Side-chain swaps in a minibinder against a Lichtheimiaceae zinc-binding domain protein

The surface this binder covers is mostly helical, with tryptophans, phenylalanines and leucines lying among polar and charged side chains. It belongs to a reverse transcriptase zinc-binding domain-containing protein from Lichtheimiaceae, and the sequence used here may be just one domain of that protein. The binder is a 63-residue minibinder that lays two helices across it.

Target sequence: MFSAGRNLWFRAVHRTLPTSQRLHELIPEHHATNICQLCHTTIDSSSHFLFSCPVRWSVWTHTWGSIFLCEPDERNLLQVIMDLRWDLIPTHAFVEYTNVIQGTLLALWRSYWNLIFNNHPFDPIQVSRSALNIIHSLQAPSDD

Starting binder: SLRERFERYDRQLTDLTIEASRALRAAADAAGDDGDDGRRKRRRARRLAERLSDLWVEAMSSF

The two are predicted to dock like this:
Amino acid sequence: MFSAGRNLWFRAVHRTLPTSQRLHELIPEHHATNICQLCHTTIDSSSHFLFSCPVRWSVWTHTWGSIFLCEPDERNLLQVIMDLRWDLIPTHAFVEYTNVIQGTLLALWRSYWNLIFNNHPFDPIQVSRSALNIIHSLQAPSDD
Amino acid sequence: SLRERFERYDRQLTDLTIEASRALRAAADAAGDDGDDGRRKRRRARRLAERLSDLWVEAMSSF
């Protein structure tokens, strides 16, 4: 199994996330506001970026629901991702869960930067479809 | 530039995700194999997963 919880890792990621607040500081000519560019309602602090953005969460619920036919446990999911609590994943589905987690993270990250760099709208349904495409490619390892 | 940095991390993250996924599957297929081959597969999967986590931290911290 992977290393259990890394409190230093979580704190480092929390302070340096590419939130709208941080991007406003770094590239103000392209990022004129610190308001979340996905939900448009709150300052995009690190805690909003990680936990409370409803647009990002809807990508997780759509993607997870498409594969596992249930809602993900938000706390457990964030502990796996941020604290490296891989022990929270059921052993019998470890590969399937980790493929879903990693594919969703890639889709979220690419789609966020596509909004930032190219002004491409972040549509959670389209982002979920992109995540599912990545996940399906991970689940077919013998084709290459 | 920020775009070039993003593209570099995108390539690295994609490649490492694929490699780690394959290693995790190999280790899962070897579950219960306590021999040298099973232990090697589990060590490789752990090493790649740790590298992937480190790469995510680096990518998210670099902007």
């Amino acid at each position: 199994m992977f290393s259990a919880g890394r409190n230093l890792w979580f704190r480092a990621v929390h302070r340096t996330l590419p939130t709208s607040q941080r991007l406003h500081e770094l590239i103000p000519e392209h990022h004129a506001t610190n308001i979340c560019q996905l939900c448009h309602t709150t300052i995009d602090s690190s805690s909003h970026f990680l936990f409370s953005c409803p647009v990002r969460w809807s990508v997780w619920t759509h993607t997870w629901g498409s594969i596992f036919l249930c809602e993900p446990d938000e706390r457990n999911l964030l502990q796996v991702i941020m604290d490296l609590r891989w022990d929270l994943i059921p052993t019998h589905a470890f590969v399937e869960y980790t493929n879903v987690i990693q594919g969703t993270l890639l889709a979220l990250w690419r789609s966020y930067w596509n909004l930032i760099f190219n002004n491409h709208p972040f549509d959670p349904i389209q982002v979920s479809r992109s995540a599912l495409n990545i996940i399906h490619s991970l689940q077919a390892p013998s084709d290459d | 530039s920020l775009r070039e940095r993003f593209e570099r991390y995108d390539r690295q993250l994609t490649d490492l995700t694929i490699e780690a996924s394959r290693a995790l599957r190999a280790a899962a297929d070897a579950a219960g194999d306590d021999g040298d081959d099973g232990r090697r597969k589990r060590r490789r999967a752990r090493r790649l997963a740790e590298r992937l986590s480190d790469l995510w931290v680096e990518a998210m911290s670099s902007f």

Nothing here is measured: every structure and every outcome is a computed prediction. Each mutant is made from the current lead, the best design so far, and is compared with it. All swaps are in the binder, and the starting design is the first lead.

The first mutant carries A45M, in helix 2. Its predicted affinity is severely compromised. Binder A45 has no stable contact with the target, yet with methionine there the binder cannot be placed reliably. The contacts do not explain this, and alanine stays.

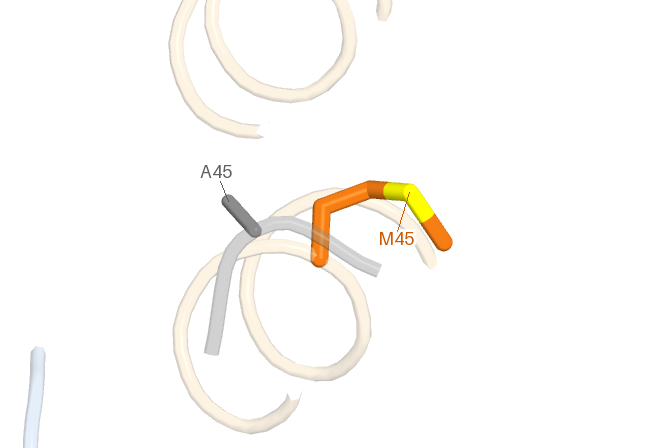
A45M on the lead's pose, with the old side chain gray and the new one orange; target residues, blue in close-ups, are too distant to be drawn here. Here and below, any dashes link polar atoms that lie close in one sampled model; a bond that most other predictions lack is treated as absent in the text.

Next comes T17V, in helix 1. Judged against the current lead, its modelled hold on the target is firmer. Threonine rests against target L138, while valine keeps that contact and also reaches target Q102 and L106. The two side chains are nearly the same shape, but valine has a methyl in place of the hydroxyl, which probably suits a spot flanked by leucines. This mutant becomes the current lead.

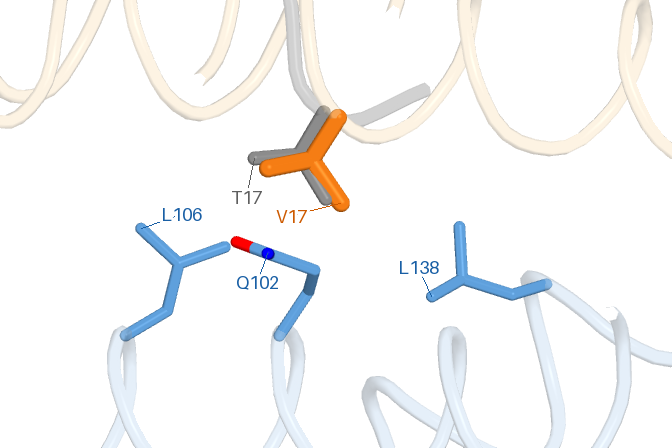
T17V with target Q102, L106 and L138.

For R3F, near the start of helix 1, the predicted outcome is a loss of affinity. Arginine lies against target F117 and hydrogen-bonds to its backbone and to target N118. Phenylalanine keeps the packing but has no donor for those bonds, the likely reason for the loss. Elsewhere, binder F63 picks up target P18 and binder V17 loses target L106. Arginine is kept.

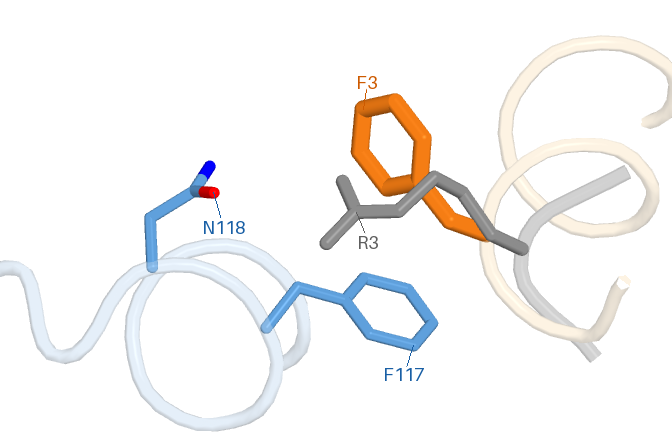
R3F with target F117 and N118.

With D10Y, in helix 1, predicted affinity is badly compromised. The aspartate sits against target W109 and R110 and forms a salt bridge with that arginine, whereas the mutant yields no trustworthy complex. A ring might look attractive beside a tryptophan, but tyrosine removes the negative charge and adds bulk, and either could be the problem. The swap is dropped.

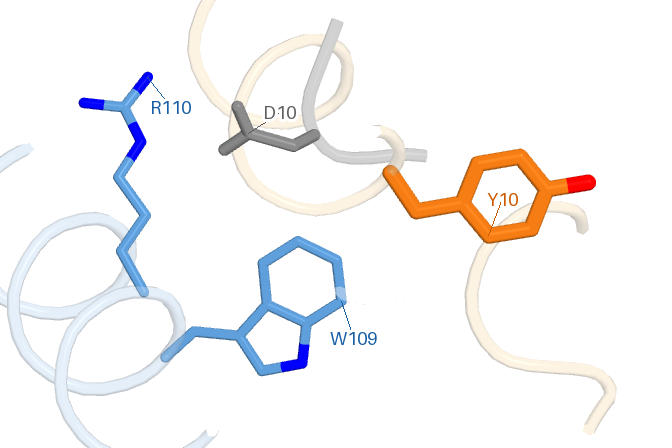
D10Y on the lead's pose, with target W109 and R110.

The next mutant combines R3P and S21D in helix 1 with R46V in helix 2. Its computed grip is far looser than the current lead's. In the lead, binder R3 bonds to target F117 and N118, binder S21 hydrogen-bonds to target N99 and touches target L138, and binder R46 only grazes target M1. The mutant has no dependable binding position. Proline cannot make arginine's bonds, and aspartate brings a charge near a leucine, but the blame cannot be divided. None of these swaps is kept.

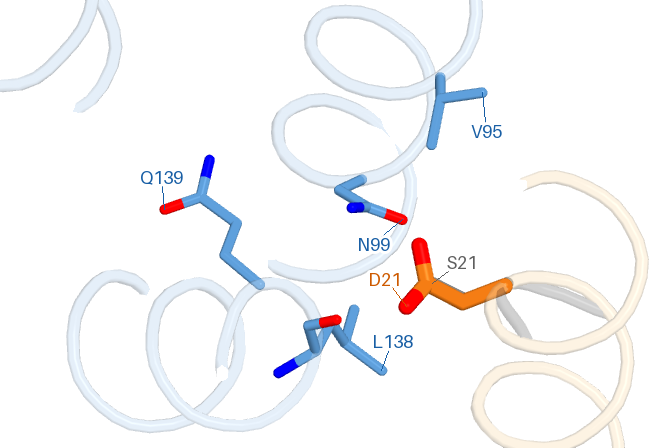
S21D on the lead's pose, with target V95, N99, L138 and Q139.

For A49L, E50I and W56M, together in helix 2, the prediction is a large loss of affinity. Beforehand, binder A49 touches target F2 and binder E50 brushes target F2 and R6. Binder W56 nestles among target W9, L105, L106 and W109 and hydrogen-bonds to target Q102. Afterwards, the binder's placement is uncertain. W56M is the natural suspect, since methionine offers neither the broad ring nor its hydrogen-bond donor, but it is not tested alone. The lead stands.

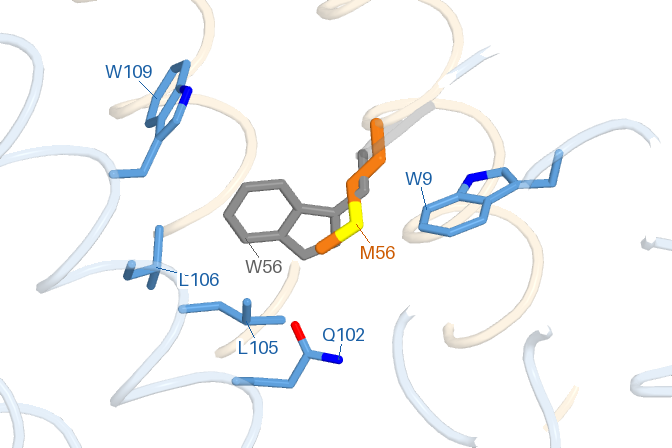
W56M on the lead's pose, with target W9, Q102, L105, L106 and W109.

R25N, late in helix 1, leaves expected affinity heavily compromised. In the current lead the arginine only skims target V95 and N99, which hardly explains why the mutant gives no convincing complex. In the starting model, however, it hydrogen-bonds to the backbone of target L138, so it may offer a reach that the shorter asparagine lacks. Arginine stays.

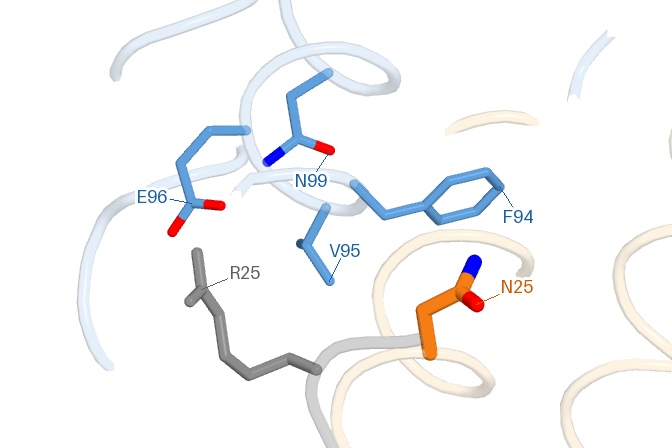
R25N on the lead's pose, with target F94, V95, E96 and N99.

The E50L mutant, changed in helix 2, is predicted to hold the target more firmly than the current lead. Glutamate makes only glancing contact with target F2 and R6, whereas leucine settles against target W86. Binder A49 also shifts from target F2 to W86, while binder S21 loses its packing with target L138. The gain plausibly comes from trading a loosely engaged charge for nonpolar contact with a tryptophan ring. E50L is carried forward.

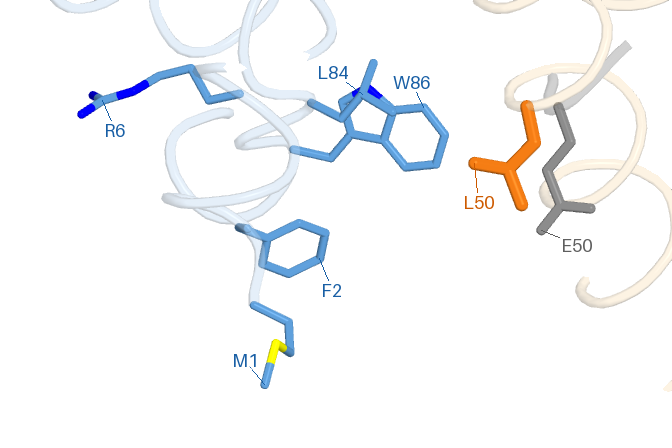
E50L with target M1, F2, R6, L84 and W86.

For D10F, in helix 1, the computed outcome is a steep loss of affinity. The aspartate's salt bridge to target R110 can no longer form, and no reliable bound arrangement emerges. Phenylalanine fares as tyrosine does, so the tyrosine hydroxyl is unlikely to be the trouble. Lost charge and added bulk both remain possible causes, and the aspartate is retained.

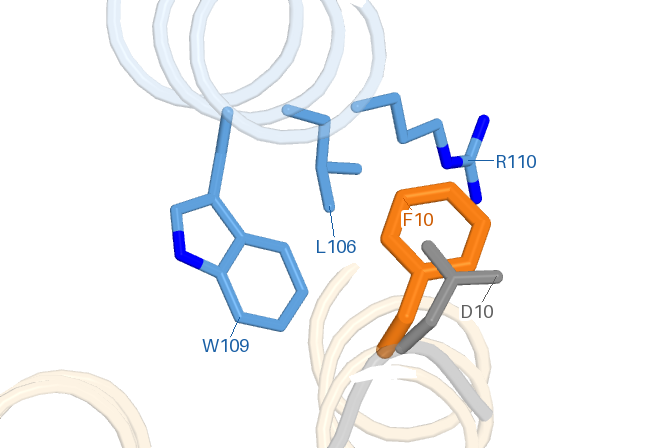
D10F on the lead's pose, with target L106, W109 and R110.

Another mutant pairs L2I and F6Y in helix 1 with F63L at the binder's C-terminus. Predicted affinity is improved. Binder I2 meets target F117 as leucine does, and binder L63 takes over phenylalanine's contact with target W113. Binder Y6 still lies against target W109, W113 and F117 but no longer R110, and binder D10 regains its packing with target W109. These small shifts do not clearly explain the gain, and no single swap can claim it. All three enter the current lead.

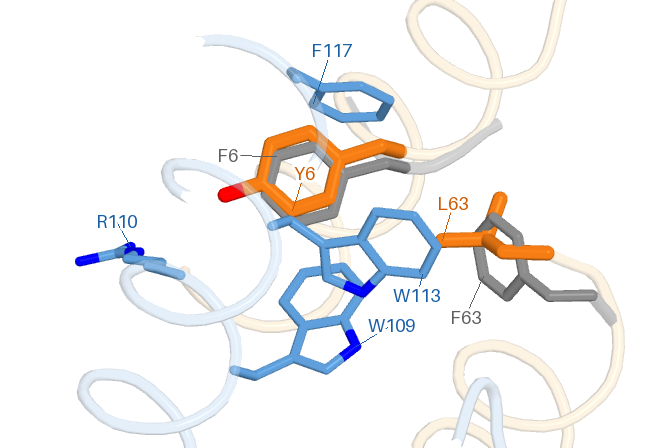
F6Y and F63L with target W109, R110, W113 and F117.

With R40A, in helix 2, the modelled hold is about as firm as the current lead's. Neither arginine nor alanine makes lasting contact with the target, which fits a position that contributes little to the interface. The lead keeps its arginine.

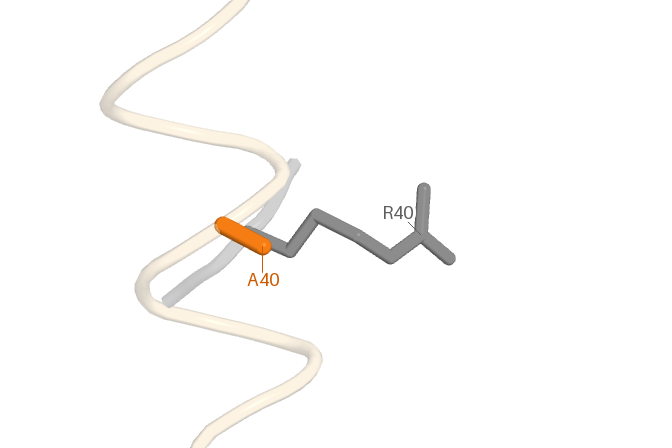
R40A, with no target residue near enough to be drawn.

For Y6L, in helix 1, the predicted outcome is a large loss of affinity. Tyrosine spans target W109, W113 and F117, and with leucine the binder finds no well-defined seat. Both phenylalanine and tyrosine fit here, so this aromatic patch seems to need a broad, flat ring and not merely a hydrophobic side chain. Tyrosine stays.

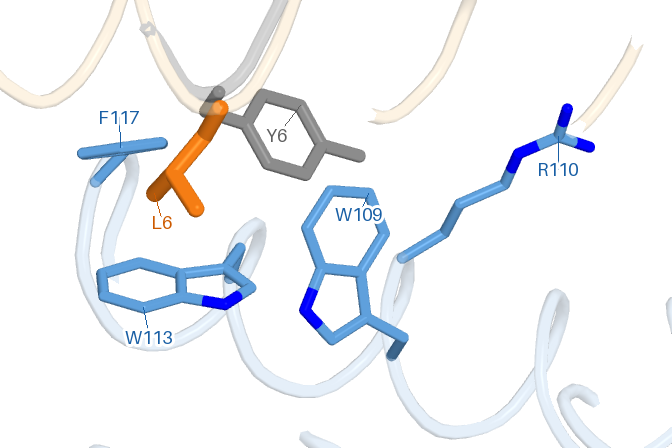
Y6L on the lead's pose, with target W109, R110, W113 and F117.

S53A, in helix 2, leaves predicted affinity essentially unaltered. With serine, this position makes a backbone hydrogen bond to target W9; with alanine, it packs against target W9 and L84. One kind of contact may simply offset the other, and the current lead keeps serine.

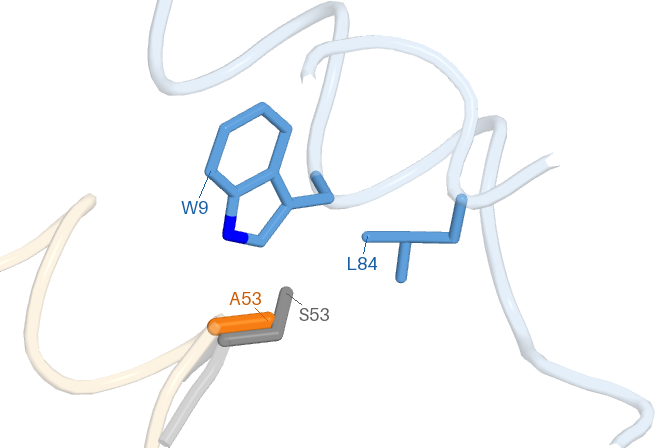
S53A with target W9 and L84.

The next mutant joins D10S and L13F in helix 1 to R46Q in helix 2. Against the current lead, its expected hold is much looser. In the lead, binder D10 and L13 both touch target W109, D10 pairs with target R110, and binder R46 has no persistent partner. The mutant's complex is too uncertain to read. Losing the salt bridge would fit the earlier results at position 10, but a larger side chain at 13 could also crowd the site. The swaps are discarded.

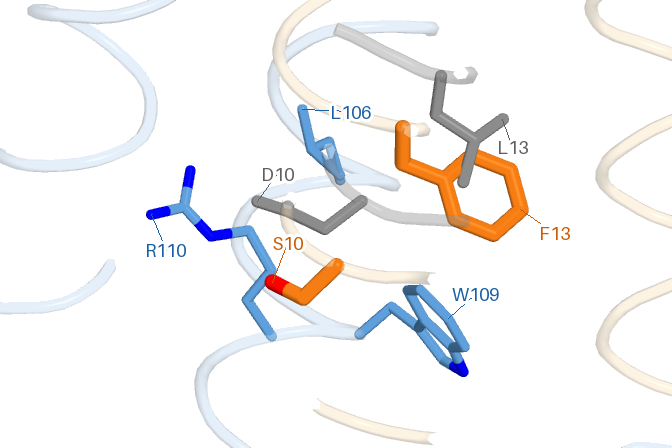
D10S and L13F with target L106, W109 and R110.

For L24F, in helix 1, the prediction is no appreciable change in affinity. Leucine contacts target F94 and T98, and phenylalanine adds target W86. Binder R46 and A49 gain target F2 and binder S53 gains target L84, but binder L50 loses target W86. The new ring may merely take over a surface already covered, a reminder that extra contacts need not raise predicted affinity. Leucine remains.

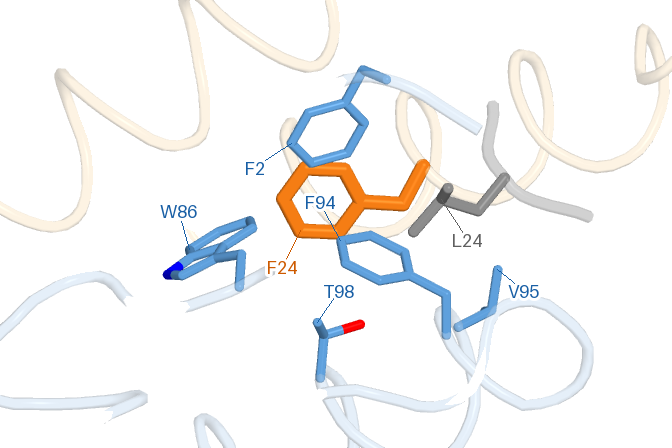
L24F with target F2, W86, F94, V95 and T98.

With L63R, at the C-terminus, computed affinity is sharply compromised. Leucine leans on target W113, whereas arginine finds no steady partner. Binder I18 and S21 gain contact with target L138, but binder V17 loses target L106 and binder L50 loses target W86. This suggests that a nonpolar terminal residue helps seat the whole binder. The lead is unchanged.

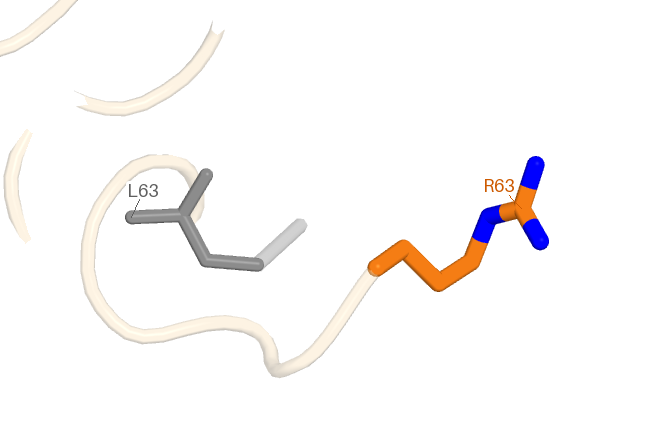
L63R, with the old binder laid onto the new pose and no target residue close enough to be drawn.

Another mutant carries R3N and L13F in helix 1 and S53Q in helix 2. Its predicted hold is far looser than the current lead's. In the lead, binder R3 engages target F117 and N118, binder L13 touches target W109, and binder S53 bonds to target W9. The mutant cannot be positioned with confidence. Asparagine may be too short, and phenylalanine or glutamine too large. L13F appears in both this mutant and an earlier losing one, but never alone, so its part is unresolved. None is adopted.

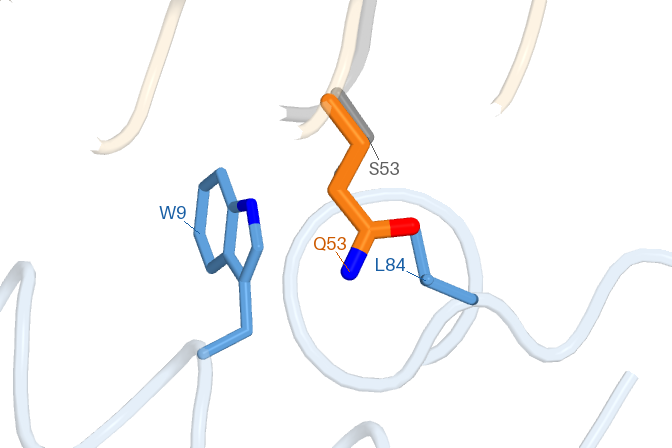
S53Q on the lead's pose, with target W9 and L84.

The best design overall carries L2I, F6Y, T17V, E50L and F63L. It is predicted to bind far better than the starting design, and its interface is modelled with confidence.

Final binder: SIRERYERYDRQLTDLVIEASRALRAAADAAGDDGDDGRRKRRRARRLALRLSDLWVEAMSSL

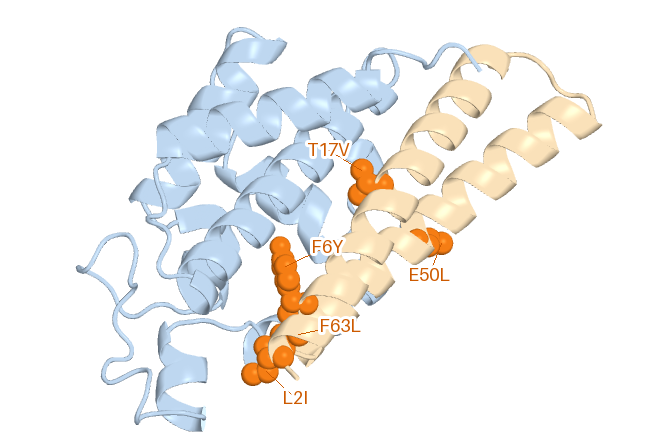
The whole final complex, with the target pale blue, the binder pale orange and the side chains that differ from the start as orange spheres.

The predictions favor a binder that covers the target's aromatic patch of W109, W113 and F117 with a ring at position 6 and nonpolar side chains at 2, 13 and 63. Beside that patch they favor specific polar partners: aspartate at binder position 10 for target R110, and arginine at 3 for target F117 and N118. Further along, they prefer valine at binder position 17 against target L106 and L138, and leucine at 50 against target W86. Tryptophan at binder position 56 looks central from its contacts, though it is changed only alongside other swaps.

The models tolerate alanine at binder positions 40 and 53 and phenylalanine at 24, without rewarding them. They disfavor rings in place of the charged residues at 3 and 10, leucine at 6 and arginine at 63. They also disfavor asparagine at 25 and methionine at 45, so a position with little visible contact is not necessarily free to change.